A nanobody against a Klebsiella efflux RND transporter permease subunit

The surface this nanobody covered on the Klebsiella efflux RND transporter permease subunit comprised an exposed strand, the loops at either end of it and a neighbouring helical face, where hydrophobic side chains lay among basic ones. Structures and outcomes alike were computed, and none was tested by experiment.

Target sequence: PNIAQTQVKLIPKAPGMTPEEVESRVITPIEQEMLGIPNQAILRSAAKYAIADITIDFTDGTDIYWARQQVAERLSGVMGDLP

Starting nanobody: EVQLLESGGGLVQAGDSLRLSCAASGRTFSIYAMGWFRQAPGKEREFVAAIVLSDGKTYYADSVKGRFTISRDNAKNTVYLQMNSLKPEDTAIYYCAAMIFGVPKGYDSEKYYDYWGQGTQVTVSS

In silico complex, binder last:
Amino acid sequence: PNIAQTQVKLIPKAPGMTPEEVESRVITPIEQEMLGIPNQAILRSAAKYAIADITIDFTDGTDIYWARQQVAERLSGVMGDLP
Amino acid sequence: EVQLLESGGGLVQAGDSLRLSCAASGRTFSIYAMGWFRQAPGKEREFVAAIVLSDGKTYYADSVKGRFTISRDNAKNTVYLQMNSLKPEDTAIYYCAAMIFGVPKGYDSEKYYDYWGQGTQVTVSS
């Protein structure tokens, strides 16, 4: 069995957007909102055509349900700013 | 919030095939994965199959590998479960579920699925 690793992934869809548009209009606003979450260790992202791939790694021992709730709260706060 | 609606269930004979559909609506733009679970009377709900929507990777419970296929239609926000070579043991209510906040290794754990449909009955008679 694996060591407990707390990771949350978001895969927002952005139909019709180039990777540059995904980066500037989707990833950047979301990442800025996520920066304040306690216990995050790494925030990683990739822009692809019409889709963003965002990963938030938390410090070991972070409760996955708490982490998911933190991400959910921050995402809801940025929803109005997304295309 | 996401709403999930299953369809395609019914009564069939052993050896028959059925295709279940799950249509997602609402705030579907960030669904990480969709899956199927099933619950037979008197038993706990169990994992059947899942698909990760970003890359299309699929996962199956051992009991259905080779017989069931999960697939998707991104244009319609719909996921399908093709069930071939059905057995009486496959009789259950089949639930569609969606995972928004992805836990990649948690694809088979119902506790990480955020939204659930109401279920569709599949009955396989011998």

Numbering is sequential along each chain, with no antibody scheme. Every mutation was in the nanobody, and each round was compared with the working design, the best one so far.

Round 1 put histidine in place of Phe29, phenylalanine in place of Tyr32 and alanine in place of Gly102. The working design was predicted to remain the better binder. Phe29 in CDR1 had rested on target Pro12 and Met79, Tyr32 on target Lys9 and Ile11, and Gly102 in CDR3 had made a backbone hydrogen bond with Lys9. The variant could not be placed reliably, and no single mutation could be blamed.

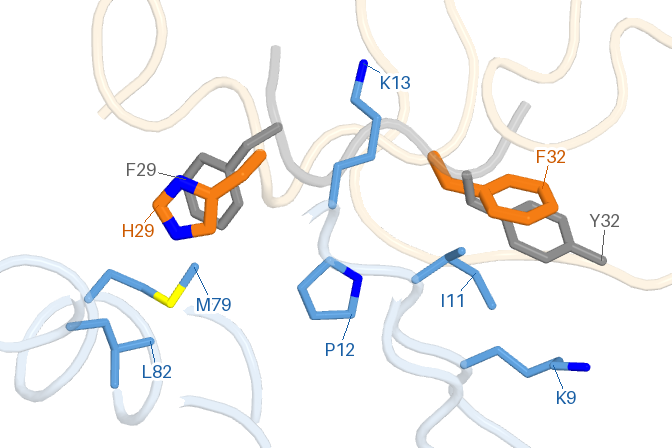
His29 and Phe32 near target Lys9, Ile11, Pro12 and Met79, with old side chains gray, new ones orange and target residues blue. Only one of the repeated predictions is pictured each time, with dashes for its possible hydrogen bonds; the text counts only contacts that most of the models share.

Round 2 tried tyrosine in place of Phe29 alone, and the nanobody was predicted to bind more loosely. No dependable binding mode emerged. The only addition was a hydroxyl, which suggested that the greasy patch at target Pro12 and Met79 disliked a polar tip on the ring.

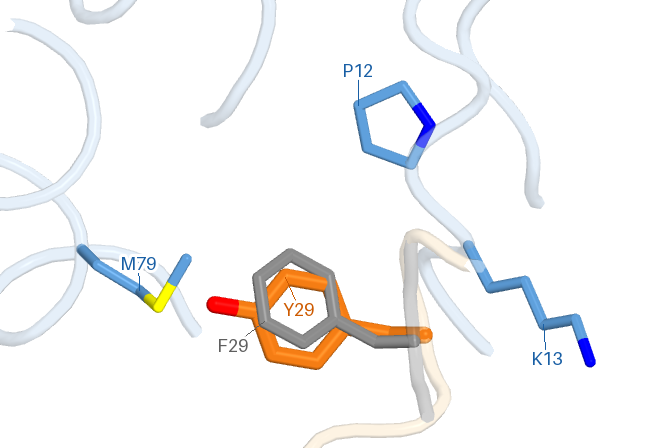
Tyrosine in place of Phe29, beside target Pro12, Lys13 and Met79.

With isoleucine in place of Phe101 in round 3, the modelled interaction strengthened, and the mutation was kept. This CDR3 side chain still packed against Arg68, Val71 and Ala72 of the target helix and retained its backbone hydrogen bond to Arg68, but traded Leu10 for Val8 on the strand. A compact, branched hydrocarbon probably fitted between strand and helix more comfortably than a flat ring.

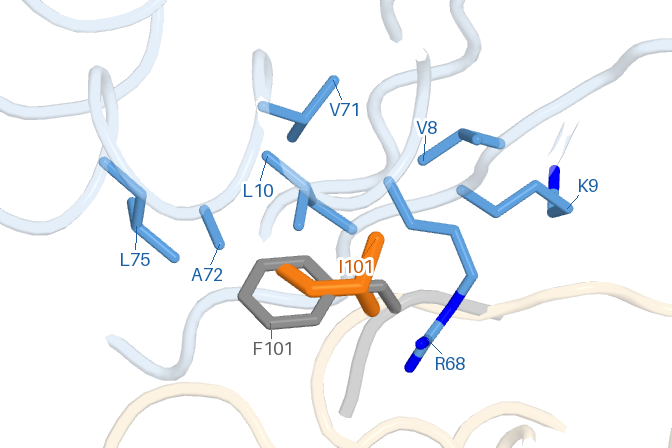
Isoleucine in place of Phe101, among target Val8, Leu10, Arg68, Val71 and Ala72.

Round 4 brought tryptophan in place of Phe29, glutamate in place of Lys111 and phenylalanine in place of Tyr112. The variant was predicted to outperform the working design and replaced it. Trp29 kept the ring's contacts with target Pro12, Met79 and Leu82 and added packing on Lys13. In CDR3, Glu111 hydrogen-bonded to target Tyr65 as the lysine had, while Phe112 covered target Ile64, Tyr65 and Arg68 without needing a hydroxyl. The broader ring at 29 or the charge reversal may have helped, but their effects were not separated.

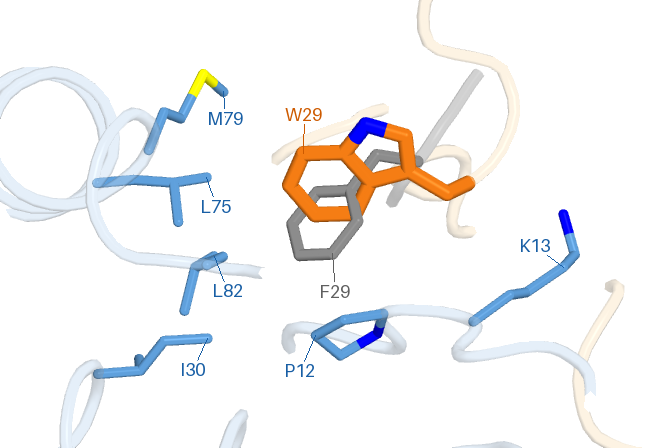
Tryptophan in place of Phe29, near target Pro12, Lys13, Met79 and Leu82.

Round 5 put valine in place of Ile31, serine in place of Pro104 and arginine in place of Glu111, and predicted binding was looser. Val31 lost a marginal touch on target Ile11, Ser104 only grazed target Gln7 and Lys9 where proline had packed on Lys9, and Arg111 lay against target Tyr65 without the hydrogen bond. Any of these could have contributed.

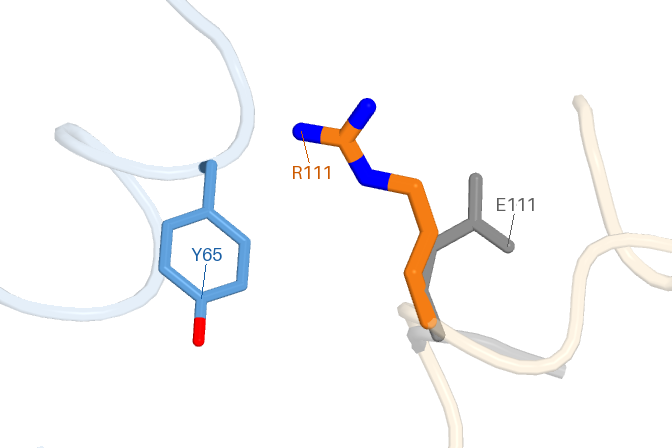
Arginine in place of Glu111, beside target Tyr65.

With isoleucine in place of Pro104 in round 6, the computed interaction stayed about the same, and proline was retained. Both packed on target Lys9, so the proline ring itself appeared dispensable.

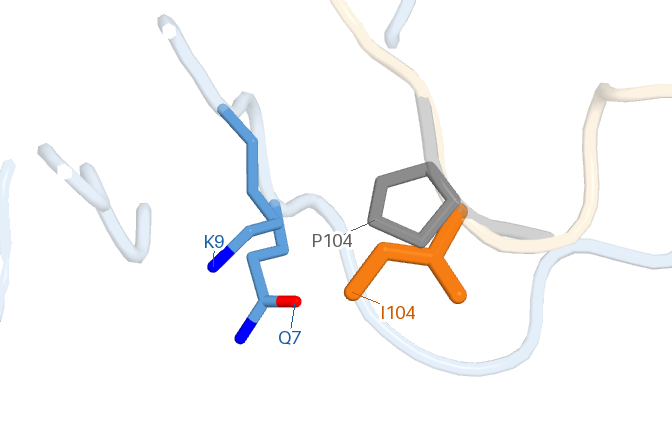
Isoleucine in place of Pro104, beside target Gln7 and Lys9.

Round 7 put valine in place of Ile101, leucine in place of Gly102 and isoleucine in place of Val103. The working design was predicted to be by far the better binder. These residues had joined the target's strand to its helix, with Val103 against Ile64 and Arg68, and the variant had no trustworthy placement. A leucine at 102 might have obstructed the backbone pairing with target Lys9, though it was not tested alone.

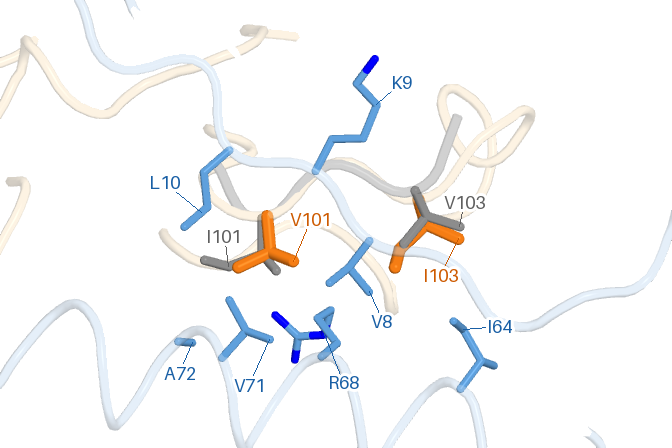
Val101 and Ile103 near target Lys9, Ile64, Arg68 and Val71.

In round 8, aspartate in place of Lys105 gave tighter predicted binding and was carried forward. Neither version of this CDR3 residue touched the target consistently, so contacts did not explain the gain. One possibility was that negative charge better suited a face bearing Lys9, Lys13 and Arg68.

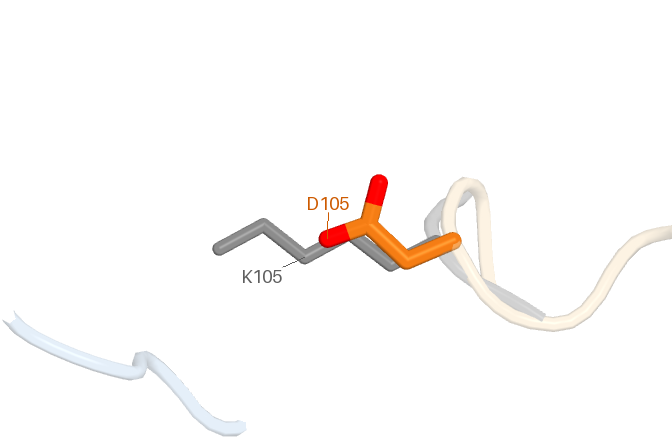
Aspartate in place of Lys105, with no target residue near enough to draw.

Once round 9 introduced serine in place of Trp29, asparagine in place of Ile101 and glycine in place of Pro104, the modelled interaction weakened sharply. The variant found no reliable position. Nonpolar groups facing the target's Met79 patch, helix and Lys9 had all gone at once, a plausible combined cause.

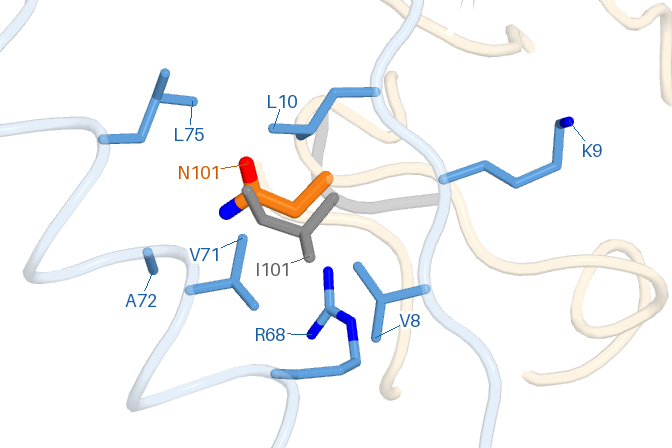
Asparagine in place of Ile101 near target Val8, Arg68 and Val71, with the variant laid onto the earlier pose.

Round 10 put tryptophan in place of Leu53, proline in place of Ser54 and glutamate in place of Asp114. This variant was predicted to surpass the working design, and all three were adopted. In CDR2, Trp53 packed on target Lys13, which leucine had only brushed, and Pro54 reached target Ile51 as well as Ile11. Glu114 preserved the salt bridge to target Arg68. Elsewhere Pro104 gained target Gln7 and Ile101 lost target Val8. Fuller CDR2 packing was a likely contributor, though unproven.

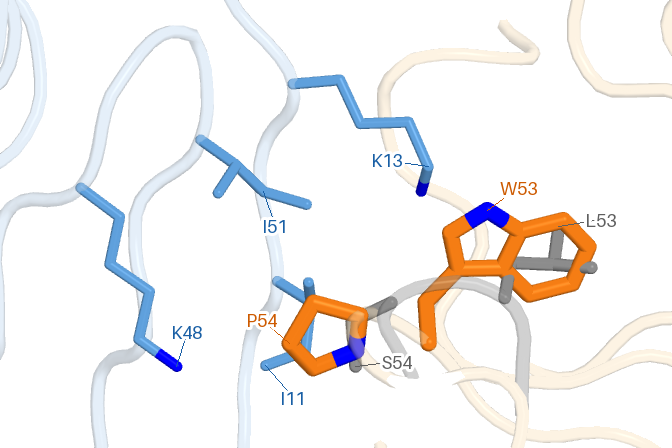
Trp53 and Pro54 near target Ile11, Lys13, Lys48 and Ile51.

Round 11 tried glycine in place of both Pro104 and Asp105, with leucine in place of Phe112, and the nanobody was expected to bind much more loosely. Gly104 barely reached target Lys9, and Gly105 lost the aspartate's faint contacts with the target's N-terminal loop. Leu112 held target Tyr65 and Arg68 but gave up Pro1, Ile3 and Ile64. Small gains elsewhere apparently did not compensate, and two extra glycines may also have made CDR3 floppier.

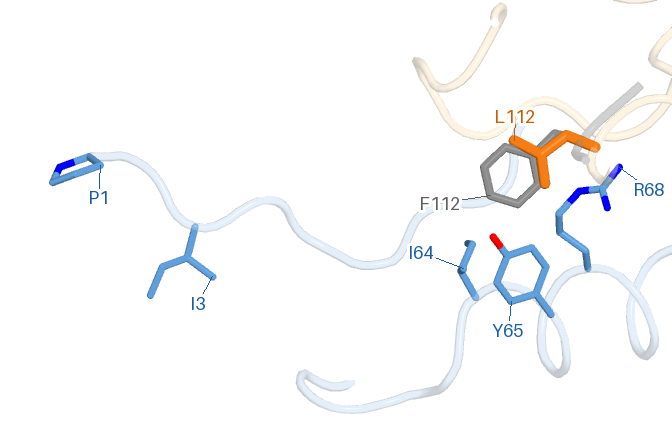
Leucine in place of Phe112, near target Pro1, Ile3, Ile64, Tyr65 and Arg68.

With serine in place of Pro54, isoleucine in place of Val103 and aspartate in place of Glu114 in round 12, the predicted interaction became far weaker. Ser54 lost target Ile51, Ile103 lost target Ile3 despite being larger, and Pro104 came off target Gln7. Asp114 still bridged to target Arg68. The lost packing seemed the likelier cause, but it only partly explained so large a drop.

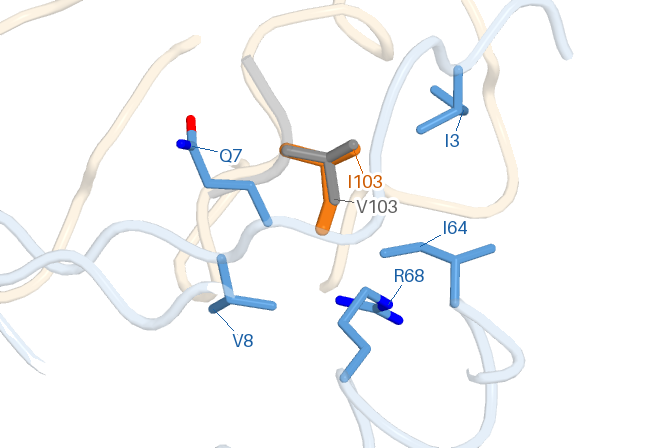
Isoleucine in place of Val103, near target Ile3, Ile64 and Arg68.

Round 13 put phenylalanine in place of Arg27, histidine in place of Tyr32 and arginine in place of Ile101. The working design stayed far ahead in predicted binding. Arg27 had leaned on target Met79 and Tyr32 on the strand, and the variant could not be positioned with confidence. Arg101 would have brought positive charge to a hydrophobic site beside target Arg68, one possible cause among the three.

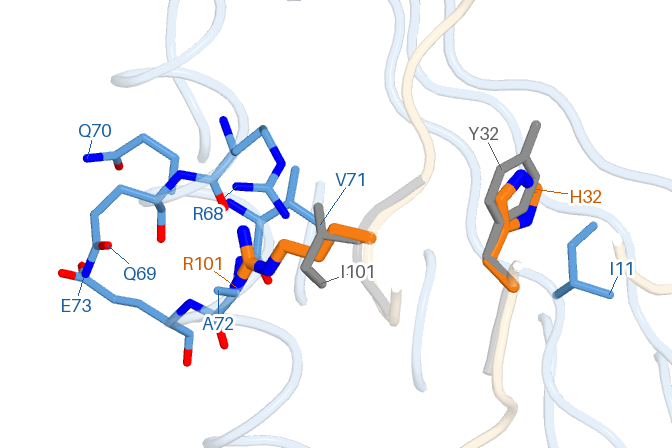
Arg101 and His32 near target Ile11, Arg68 and Val71, with the variant laid onto the earlier pose.

In round 14, serine in place of Trp29, arginine in place of Trp53 and leucine in place of Pro104 gave much looser predicted binding. The nanobody sat differently on the target. Ser29 had a backbone hydrogen bond to target Lys13 but none of the ring's packing, Arg53 made no lasting contact, and Leu104 lay on target Lys9 and Ile11. Losing both tryptophans may have released this end of the interface.

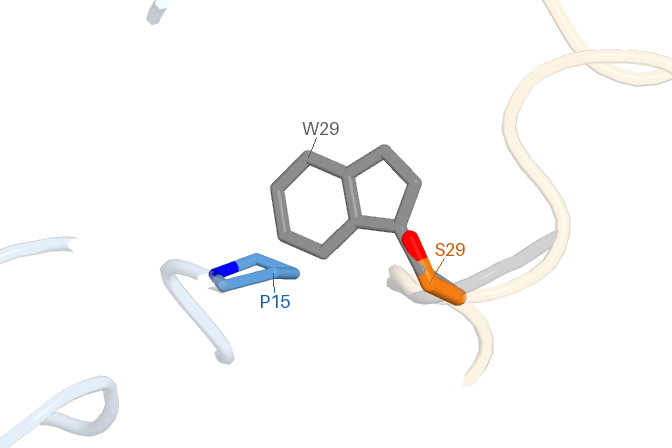
Serine in place of Trp29 near target Pro15, with the old binder laid onto the new pose.

With isoleucine in place of Phe112 in round 15, the computed interaction weakened greatly. Like the earlier leucine, isoleucine kept target Tyr65 and Arg68 but lost Pro1, Ile3 and Ile64, and Glu111 also lost its hydrogen bond to Tyr65. As the sole mutation, it suggested that an aromatic ring was needed to span the target's helix and N-terminal loop.

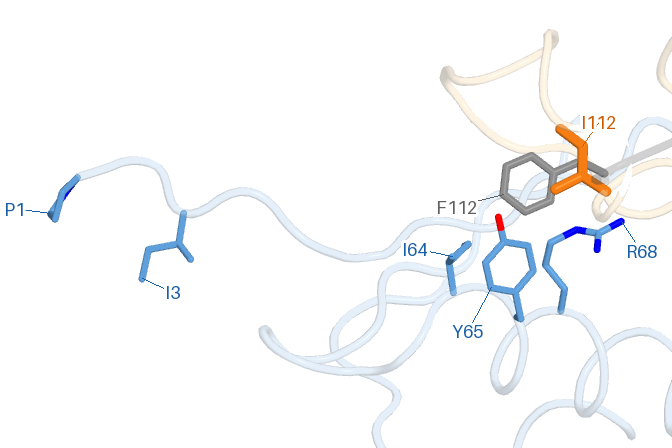
Isoleucine in place of Phe112, near target Pro1, Ile3, Ile64, Tyr65 and Arg68.

Round 16 put glycine in place of Ser109, and the variant was predicted roughly to match the working design, so serine stayed. Packing on target Pro1 faded to a light touch, implying that this CDR3 contact contributed little.

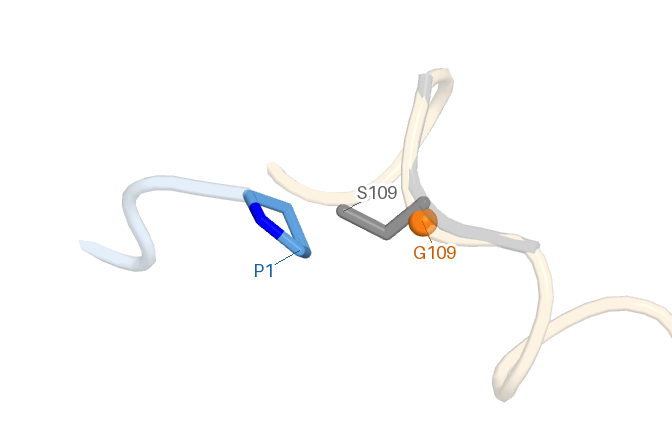
Glycine in place of Ser109, beside target Pro1.

The best design overall was the one from round 10, with a confidently modelled interface and far better predicted binding than the start. It carried Trp29, Trp53, Pro54, Ile101, Asp105, Glu111, Phe112 and Glu114.

Final nanobody: EVQLLESGGGLVQAGDSLRLSCAASGRTWSIYAMGWFRQAPGKEREFVAAIVWPDGKTYYADSVKGRFTISRDNAKNTVYLQMNSLKPEDTAIYYCAAMIIGVPDGYDSEEFYEYWGQGTQVTVSS

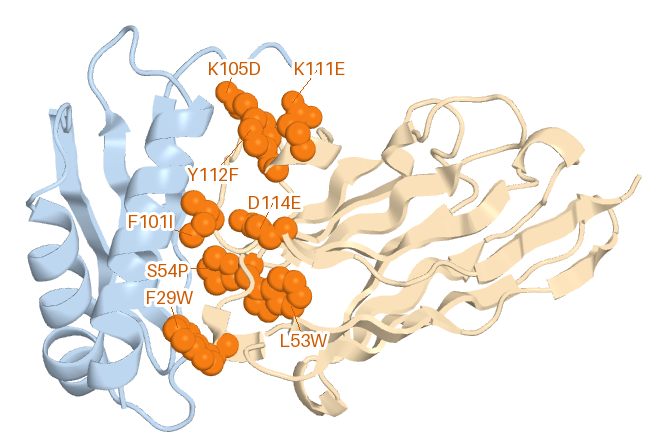
The final complex, target pale blue and binder pale orange, with side chains that differ from the start as orange spheres.

For this target, the predictions favored a large, mostly nonpolar ring at nanobody position 29 over target Pro12, Met79 and Leu82, isoleucine at 101 against target Val71 and Ala72, and an aromatic at 112 across target Ile3, Ile64 and Tyr65. Target Arg68 was met by backbone hydrogen bonds from 101 and 112 and an acid at 114. Aspartate was preferred to lysine at 105, and either proline or isoleucine served at 104. Support for Tyr32, Trp53, Pro54, Gly102, Val103 and Glu111 came only from combined mutations. The clearest things to avoid were tyrosine at 29 and an aliphatic residue at 112, and, less certainly, polar residues at 101, any side chain at 102 and glycine at 104.